Nanobody Mutations Against a Pelagibius HPt Domain Protein

Our target is an HPt domain-containing protein from Pelagibius, possibly just one domain of the full protein. The site is a mostly helical surface where hydrophobic side chains lie among charged and polar ones.

Target sequence: MGLDNDKSAAMRAAFQADLARRLSEIEAVIDQLQTGRASFEEASAAFSAQLHDIKGTGRPFGVPQATDLAADFERTIKTETWREENAPGLVRQLVSRLRALC

The binder is a 126-residue nanobody that starts as: QVQLQESGGGLVAAGGSLRLSCAASGNISSINIMGWYRQAPGKERELVASITRGGRTNYADSVKGRFTISRDNAKNTVYLAMASLKPEDTAVYYCAASELLEALVGLTSPEWYDYWGQGTQVTVSS

Folding the sequences together gives this model.
């Protein structure tokens, strides 16, 4: 058990389950955006909220890679490259990387 | 798949210069971002510089003004010109490549990169 224990493994597993749920929600928001059921502003707010939570919980729950990916993506959405035509493709690339951590 | 081959590493005195090269081969048509990471003993791999197919660059603060990344799209090769080298630049330098969309900016995490070279040692002596 060394530096790891059952509590650490349980925390990581809890984060991974939560991340899988968040990724499904993110994918649903992309679908809503692409089918006109959500505005870009609404979708952006939903993505920002998810990124904030992933960034804040990944490292303490033993998945620092998720924190790092989320932090990087947050910087991207603050730039001029974050536009409605680009957002679905960019978000899908993030989802792909985060899903590998589940 | 994509293969990355680094060259140009070695031993250099402080204040000196080196030029690293990374040739990409294989299924490279989808590679939009290439870059250099480095890893010193006991430290995590960190971004040095990256460049998109369109020429947009990103540099770590610690190397700005001293290092220049460039890309020859015809040769599928990326270069890192390193000047004013310091002992703290001593590390294994890795070439990395990604299929990410060029619109992503400011990325630092190695988790974004799909393909990696074997690394080339740079040692800066004082």
């Amino acid at each position: 058990m060394g530096l790891d224990n059952d509590k650490s493994a349980a925390m990581r597993a809890a984060f991974q389950a939560d991340l899988a749920r968040r990724l499904s929600e993110i994918e649903a928001v992309i679908d809503q955006l692409q089918t006109g059921r959500a505005s870009f502003e609404e979708a952006s707010a939903a993505f920002s909220a998810q990124l904030h939570d992933i960034k804040g919980t990944g490292r303490p729950f033993g998945v620092p890679q998720a924190t790092d990916l989320a932090a990087d993506f947050e910087r991207t959405i603050k730039t001029e490259t974050w536009r409605e035509e680009n957002a679905p493709g960019l978000v899908r690339q993030l989802v792909s990387r985060l899903r590998a951590l589940c | 798949q994509v293969q990355l081959q680094e060259s140009g590493g070695g031993l250099v005195a402080a204040g000196g210069s080196l030029r690293l090269s990374c040739a990409a081969s294989g299924n490279i048509s989808s590679i939009n971002i290439m870059g250099w990471y480095r890893q010193a003993p006991g430290k995590e791999r960190e971004l040095v510089a990256s460049i998109t197919r369109g020429g947009r660059t990103n540099y770590a603060d610690s190397v700005k003004g001293r290092f220049t990344i460039s890309r020859d799209n015809a040769k599928n090769t990326v270069y890192l010109a390193m000047a004013s080298l310091k002992p703290e630049d001593t590390a294994v330098y890795y070439c990395a490549a990604s299929e990410l969309l060029e619109a992503l900016v400011g990325l630092t995490s190695p988790e974004w990169y799909d393909y990696w070279g074997q690394g080339t040692q740079v040692t800066v002596s004082s």

Every effect here is computed from predicted structures, and neither structures nor outcomes have been confirmed by experiment. Numbering runs sequentially along each chain, without an antibody scheme. Mutations are always in the binder, in its CDR3 loop unless noted, and each variant is compared with the baseline, the best design so far.

Does the S109→P variant represent an improvement in binding? Prediction: No, a large regression. S109 rests against target D68 and makes a backbone hydrogen bond to target D72, whereas the proline variant cannot be placed reliably. Proline lacks an amide hydrogen and restricts the backbone, so it may break that bond or distort the loop.

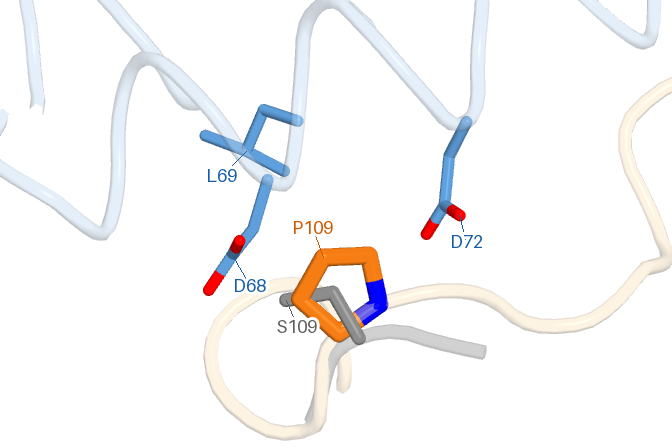
S109→P is laid onto the earlier pose near target D68, L69 and D72, with the old side chain gray, the new one orange and target residues blue. These views use one predicted model apiece and draw its polar contacts as dashes; a bond that most other predictions lack is treated as absent in the text.

Would swapping the baseline for the D114→L variant improve our hit? Prediction: No, it's a lateral change. A salt bridge to target R97 becomes a packing contact. Binder A103 loses its contacts, and binder L104 trades target F73 for Q93. The salt bridge appears replaceable, but the baseline stays.

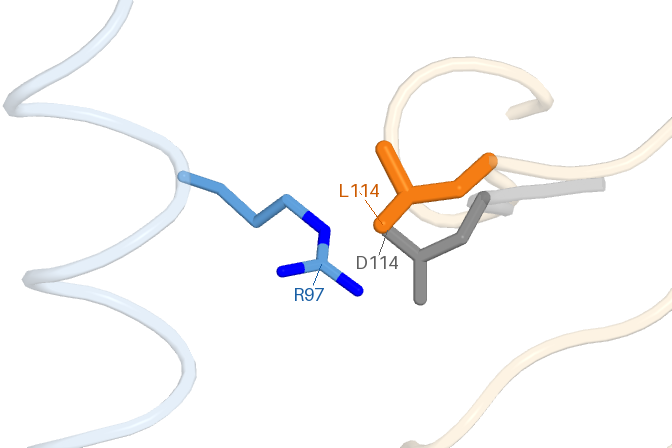
D114→L is shown beside target R97.

Is it correct to say that E111→A outperforms the baseline? Prediction: Yes, by a wide margin. Glutamate lies against target Q65 and L69 and makes a backbone hydrogen bond to R97, while alanine keeps only the L69 contact. Fewer contacts do not explain a gain, but removing a negative charge near target D68 and D72 may ease repulsion. A111 is carried forward.

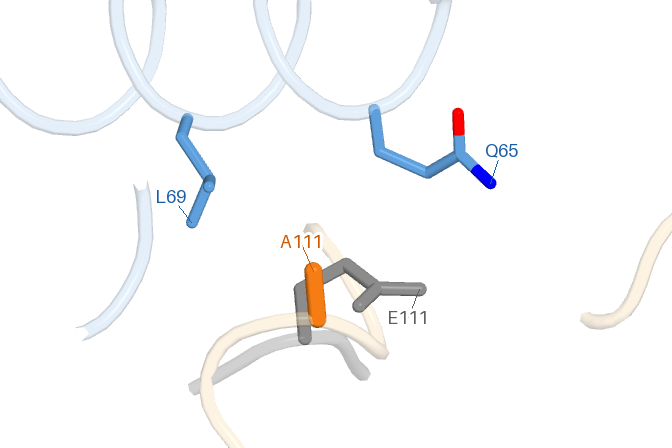
E111→A is shown with target Q65 and L69.

Does L101→D favour binding or disfavour it? Prediction: It strongly disfavours it. Leucine covers target G89, L90 and Q93, while aspartate keeps only the L90 contact and the backbone bond to Q93. Binder A103 loses its contacts too, and target F73 meets binder W112 instead of L104. Reduced hydrophobic cover may be costly in this version of the loop.

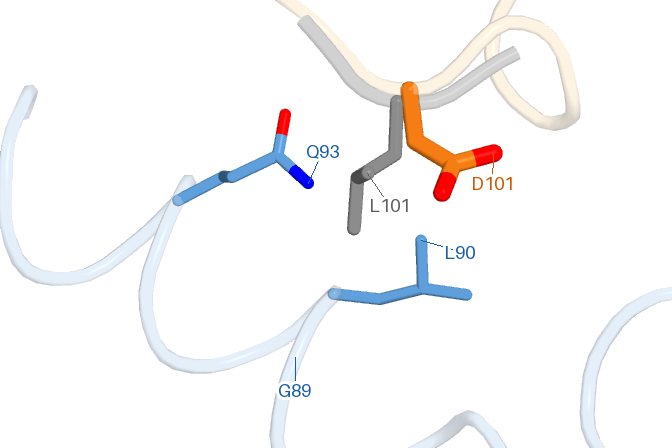
L101→D is shown with target G89, L90 and Q93.

How does D114→N alter the way the binder recognises the target? Prediction: Recognition worsens sharply. The salt bridge to target R97 becomes a hydrogen bond, binder A103 disengages, and binder V105 loses its backbone bond to target T76. Since leucine is tolerated here, lost charge alone is an unlikely cause, and the shift further along the loop may matter more.

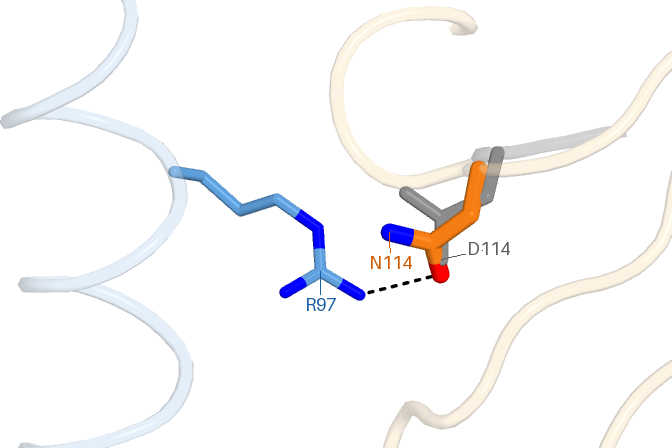
D114→N is shown beside target R97.

Does combining L101→D, G106→S and T108→Y represent an improvement in binding? Prediction: Yes, an improvement. D101 again gives up packing against target G89 and Q93. S106 and Y108 preserve backbone bonds to target R75 and D72 respectively, and both now lean on R75, although threonine's additional bond to D72 is gone. Binder L100 also reaches target R97. The new packing plausibly outweighs a mutation that is harmful alone, but we cannot assign individual credit. All three enter the baseline.

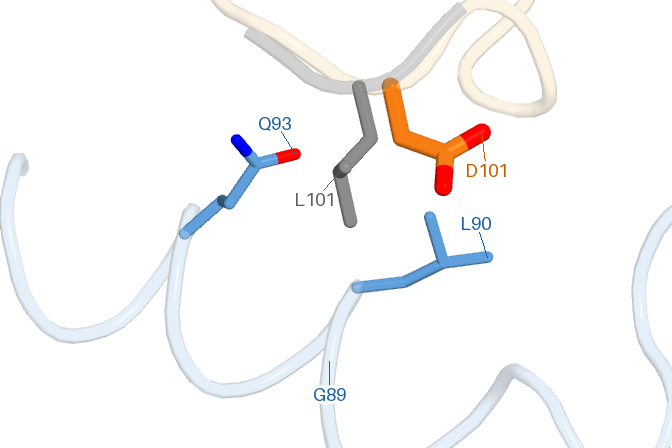
L101→D, from the combined variant, is shown with target G89, L90 and Q93.

Would adopting D101→F, A103→V and L107→A improve our hit? Prediction: No, a major setback. F101 regains packing against target G89 and Q93, V103 adds packing against T81, and residue 107 only grazes D72 before and after. Binder E99 gains a backbone bond to target Q93, but binder S106 loses its bond to R75 and L100 leaves R97. These contacts do not single out a cause.

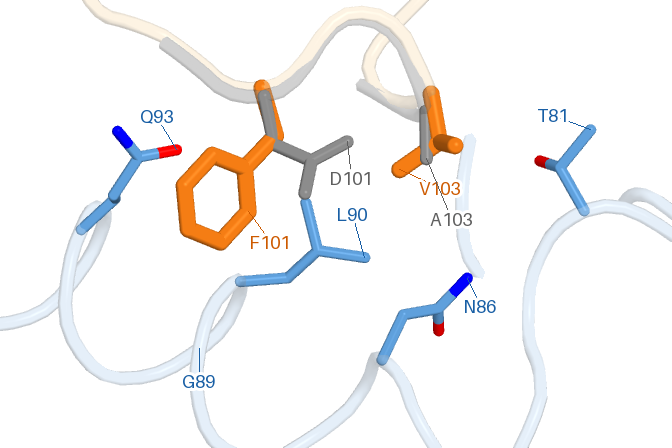
A103→V and D101→F are shown with target T81, N86, G89, L90 and Q93.

Can we say that I28→T outperforms the baseline? Prediction: No, performance is on par. This position lies in CDR1, and neither side chain makes lasting contact with the target, which probably explains the indifference. I28 stays.

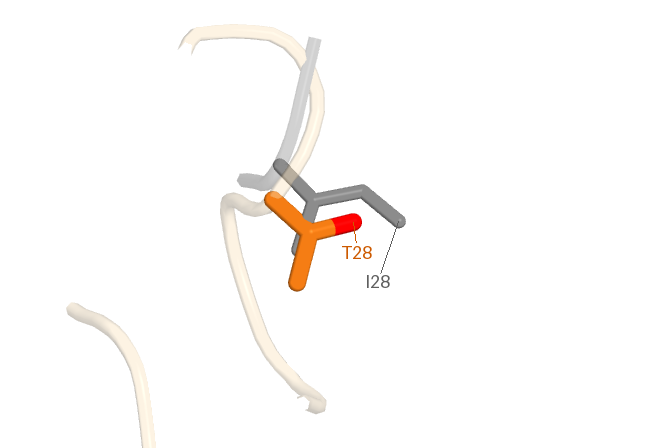
I28→T is shown with no target residue close enough to draw.

Does D114→K favour binding or disfavour it? Prediction: It favours it. Lysine gives up the salt bridge to target R97 and finds no stable contact of its own. Binder E99 now pairs with R97, while binder L100 moves off it. The benefit may therefore be indirect, arising from a change of partner seen with neither leucine nor asparagine. K114 is carried forward.

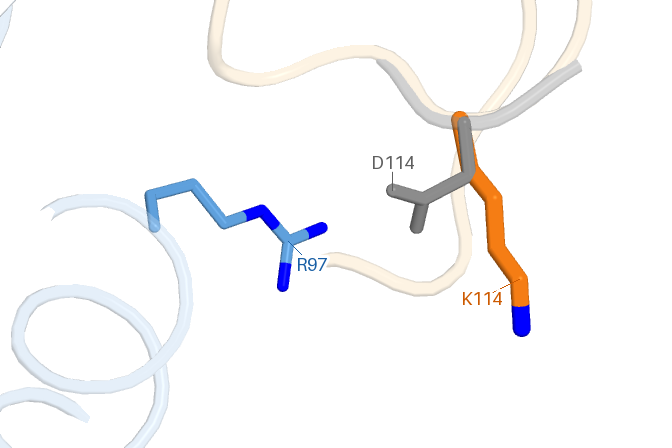
D114→K is shown beside target R97.

How does L107→F alter recognition of the target? Prediction: Recognition becomes much worse. Leucine merely brushes target D72, whereas phenylalanine presses against D72 and F73. Meanwhile binder L104 loses F73, and binder A103 loses target T81 and L90. The ring may gain its place by displacing the neighbouring stretch of loop.

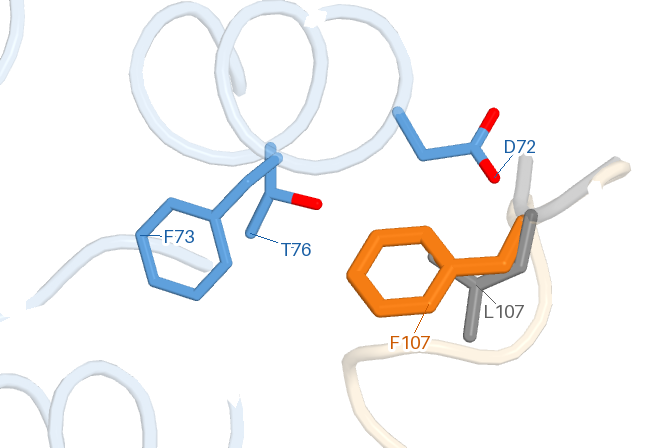
L107→F is shown with target D72, F73 and T76.

Does the S98→D variant represent an improvement? Prediction: No, binding is neither better nor worse. A hydrogen bond to target R97 becomes a salt bridge, and binder L100 returns to that arginine, but binder E99 loses its own bridge. One acid seems simply to replace another, and S98 stays.

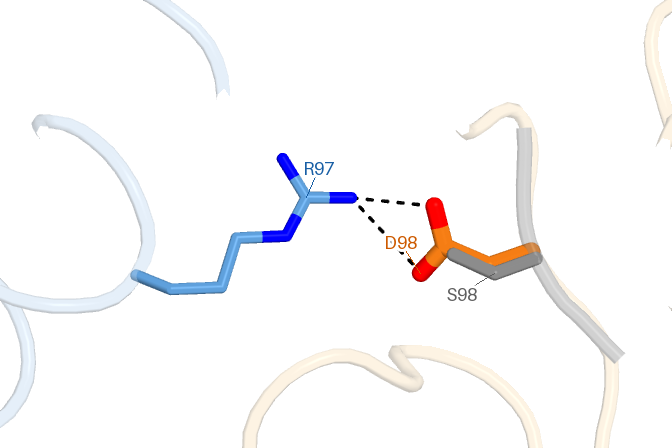
S98→D is shown beside target R97.

Would swapping the baseline for A103→N improve our hit? Prediction: No, it's a sideways step. Asparagine keeps the backbone bond to target T81 and the contact with L90. It adds packing against T81, while binder L104 loses target T76, and these changes may cancel. A103 remains.

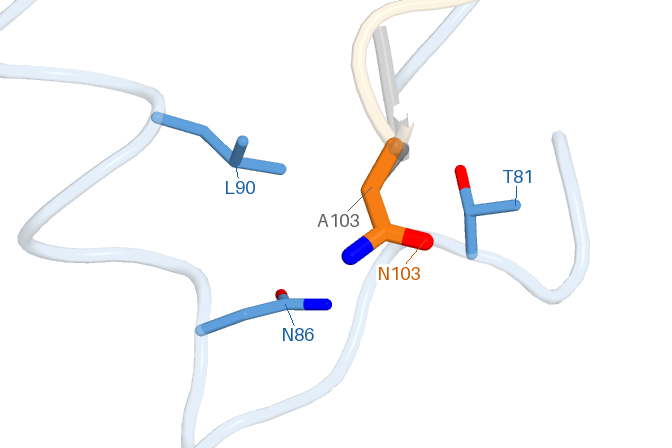
A103→N is shown with target T81, N86 and L90.

Is it correct to say that W112→F outperforms the baseline? Prediction: No, it underperforms badly. Tryptophan nestles among target L69, D72, F73, L94 and R97, with a hydrogen bond to D72 and a backbone bond to R97. With phenylalanine, no dependable binding arrangement emerges. The smaller ring has no hydrogen bond donor, so it probably cannot anchor the loop as well.

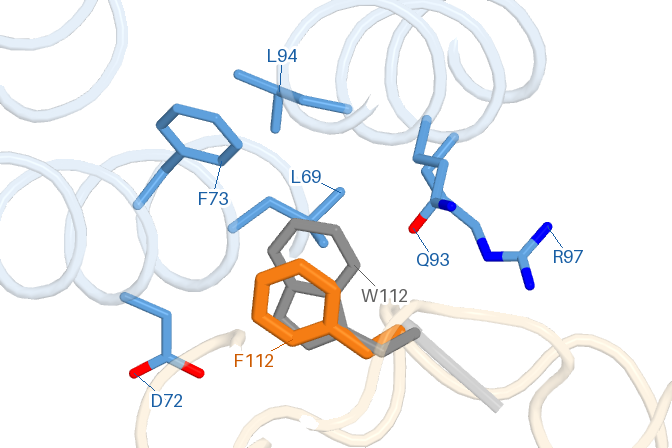
W112→F is shown with target L69, D72, F73, Q93, L94 and R97.

Does V105→A favour binding or disfavour it? Prediction: It disfavours it. Valine touches target T79 and makes a backbone bond to T76, and alanine holds neither. Binder S106 also loses its bond to target R75, though binder L100 gains R97. The branched side chain may help position the backbone for hydrogen bonding.

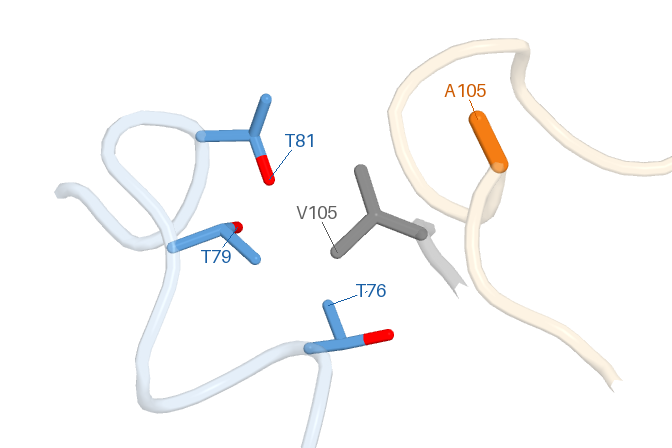
V105→A is shown with target T76, T79 and T81.

How do L104→F, S106→D and L107→F together alter recognition? Prediction: Recognition worsens greatly. F104 keeps target F73, L90 and Q93 but loses T76, D106 lets go of R75, and F107 spreads across D72, F73 and T76. Hydrogen bonds from binder S98, A103 and V105 disappear. Crowding is plausible, but L107→F is already damaging alone, so we cannot judge the other two separately.

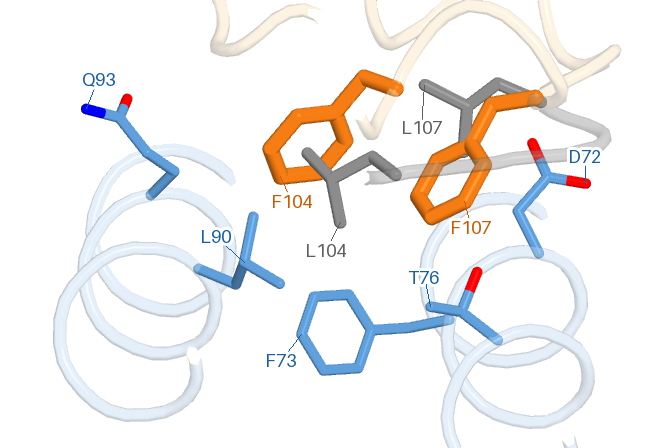
L104→F and L107→F are shown with target D72, F73, T76, L90 and Q93.

Does combining E99→D, L107→I and W112→F represent an improvement in binding? Prediction: No, a large regression. D99 retains the salt bridge to target R97, and I107 sits more firmly against D72, but F112 loses the F73 contact and the hydrogen bond to D72. Binder S98, L104 and V105 also lose contacts, while L100 and A103 gain some. Given its effect alone, replacing tryptophan is the likeliest cause, though the others may contribute.

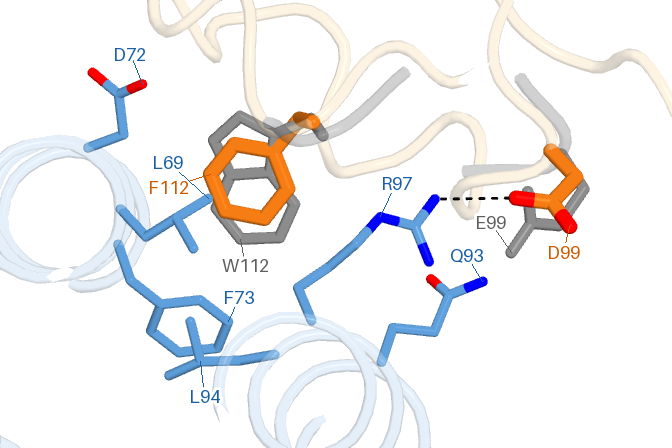
W112→F and E99→D are shown with target L69, D72, F73, Q93, L94 and R97.

The best design overall carries L101→D, G106→S, T108→Y, E111→A and D114→K. It is predicted to bind far better than the starting nanobody, and its interface is modelled with confidence.

Final sequence: QVQLQESGGGLVAAGGSLRLSCAASGNISSINIMGWYRQAPGKERELVASITRGGRTNYADSVKGRFTISRDNAKNTVYLAMASLKPEDTAVYYCAASELDEALVSLYSPAWYKYWGQGTQVTVSS

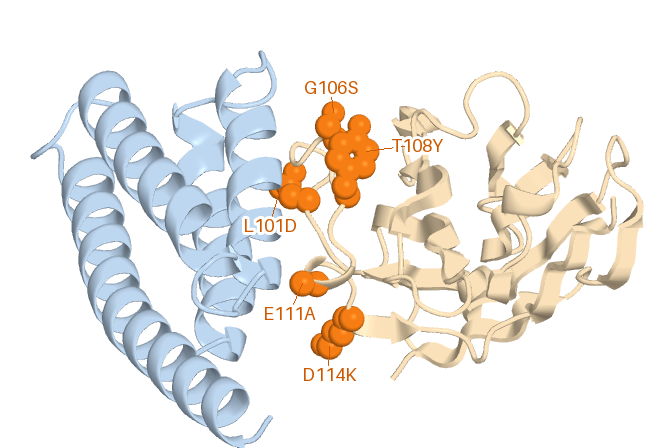
The final complex is shown with the target pale blue, the binder pale orange and side chains that differ from the start as orange spheres.

So what does this target want? The predictions favour a CDR3 with tryptophan at 112, filling the patch around target L69, F73 and L94 while bonding to D72. Binder L104 covers target F73 and L90, and valine at 105 is preferred to alanine. Backbone bonds from binder 101, 103, 105, 106, 108 and 109 fasten the loop to target Q93, T81, T76, R75 and D72.

Around that core, the predictions favour small, neutral alanine at 111, and lysine at 114 with binder E99 pairing with target R97. Serine at 106 and tyrosine at 108 lie against target R75, but their benefit is seen only as a set with D101. The mutations to avoid are proline at 109, phenylalanine at 107 or 112, alanine at 105, asparagine at 114, and aspartate at 101 on its own. Extra local packing brings no predicted gain when the rest of the loop loses its hold.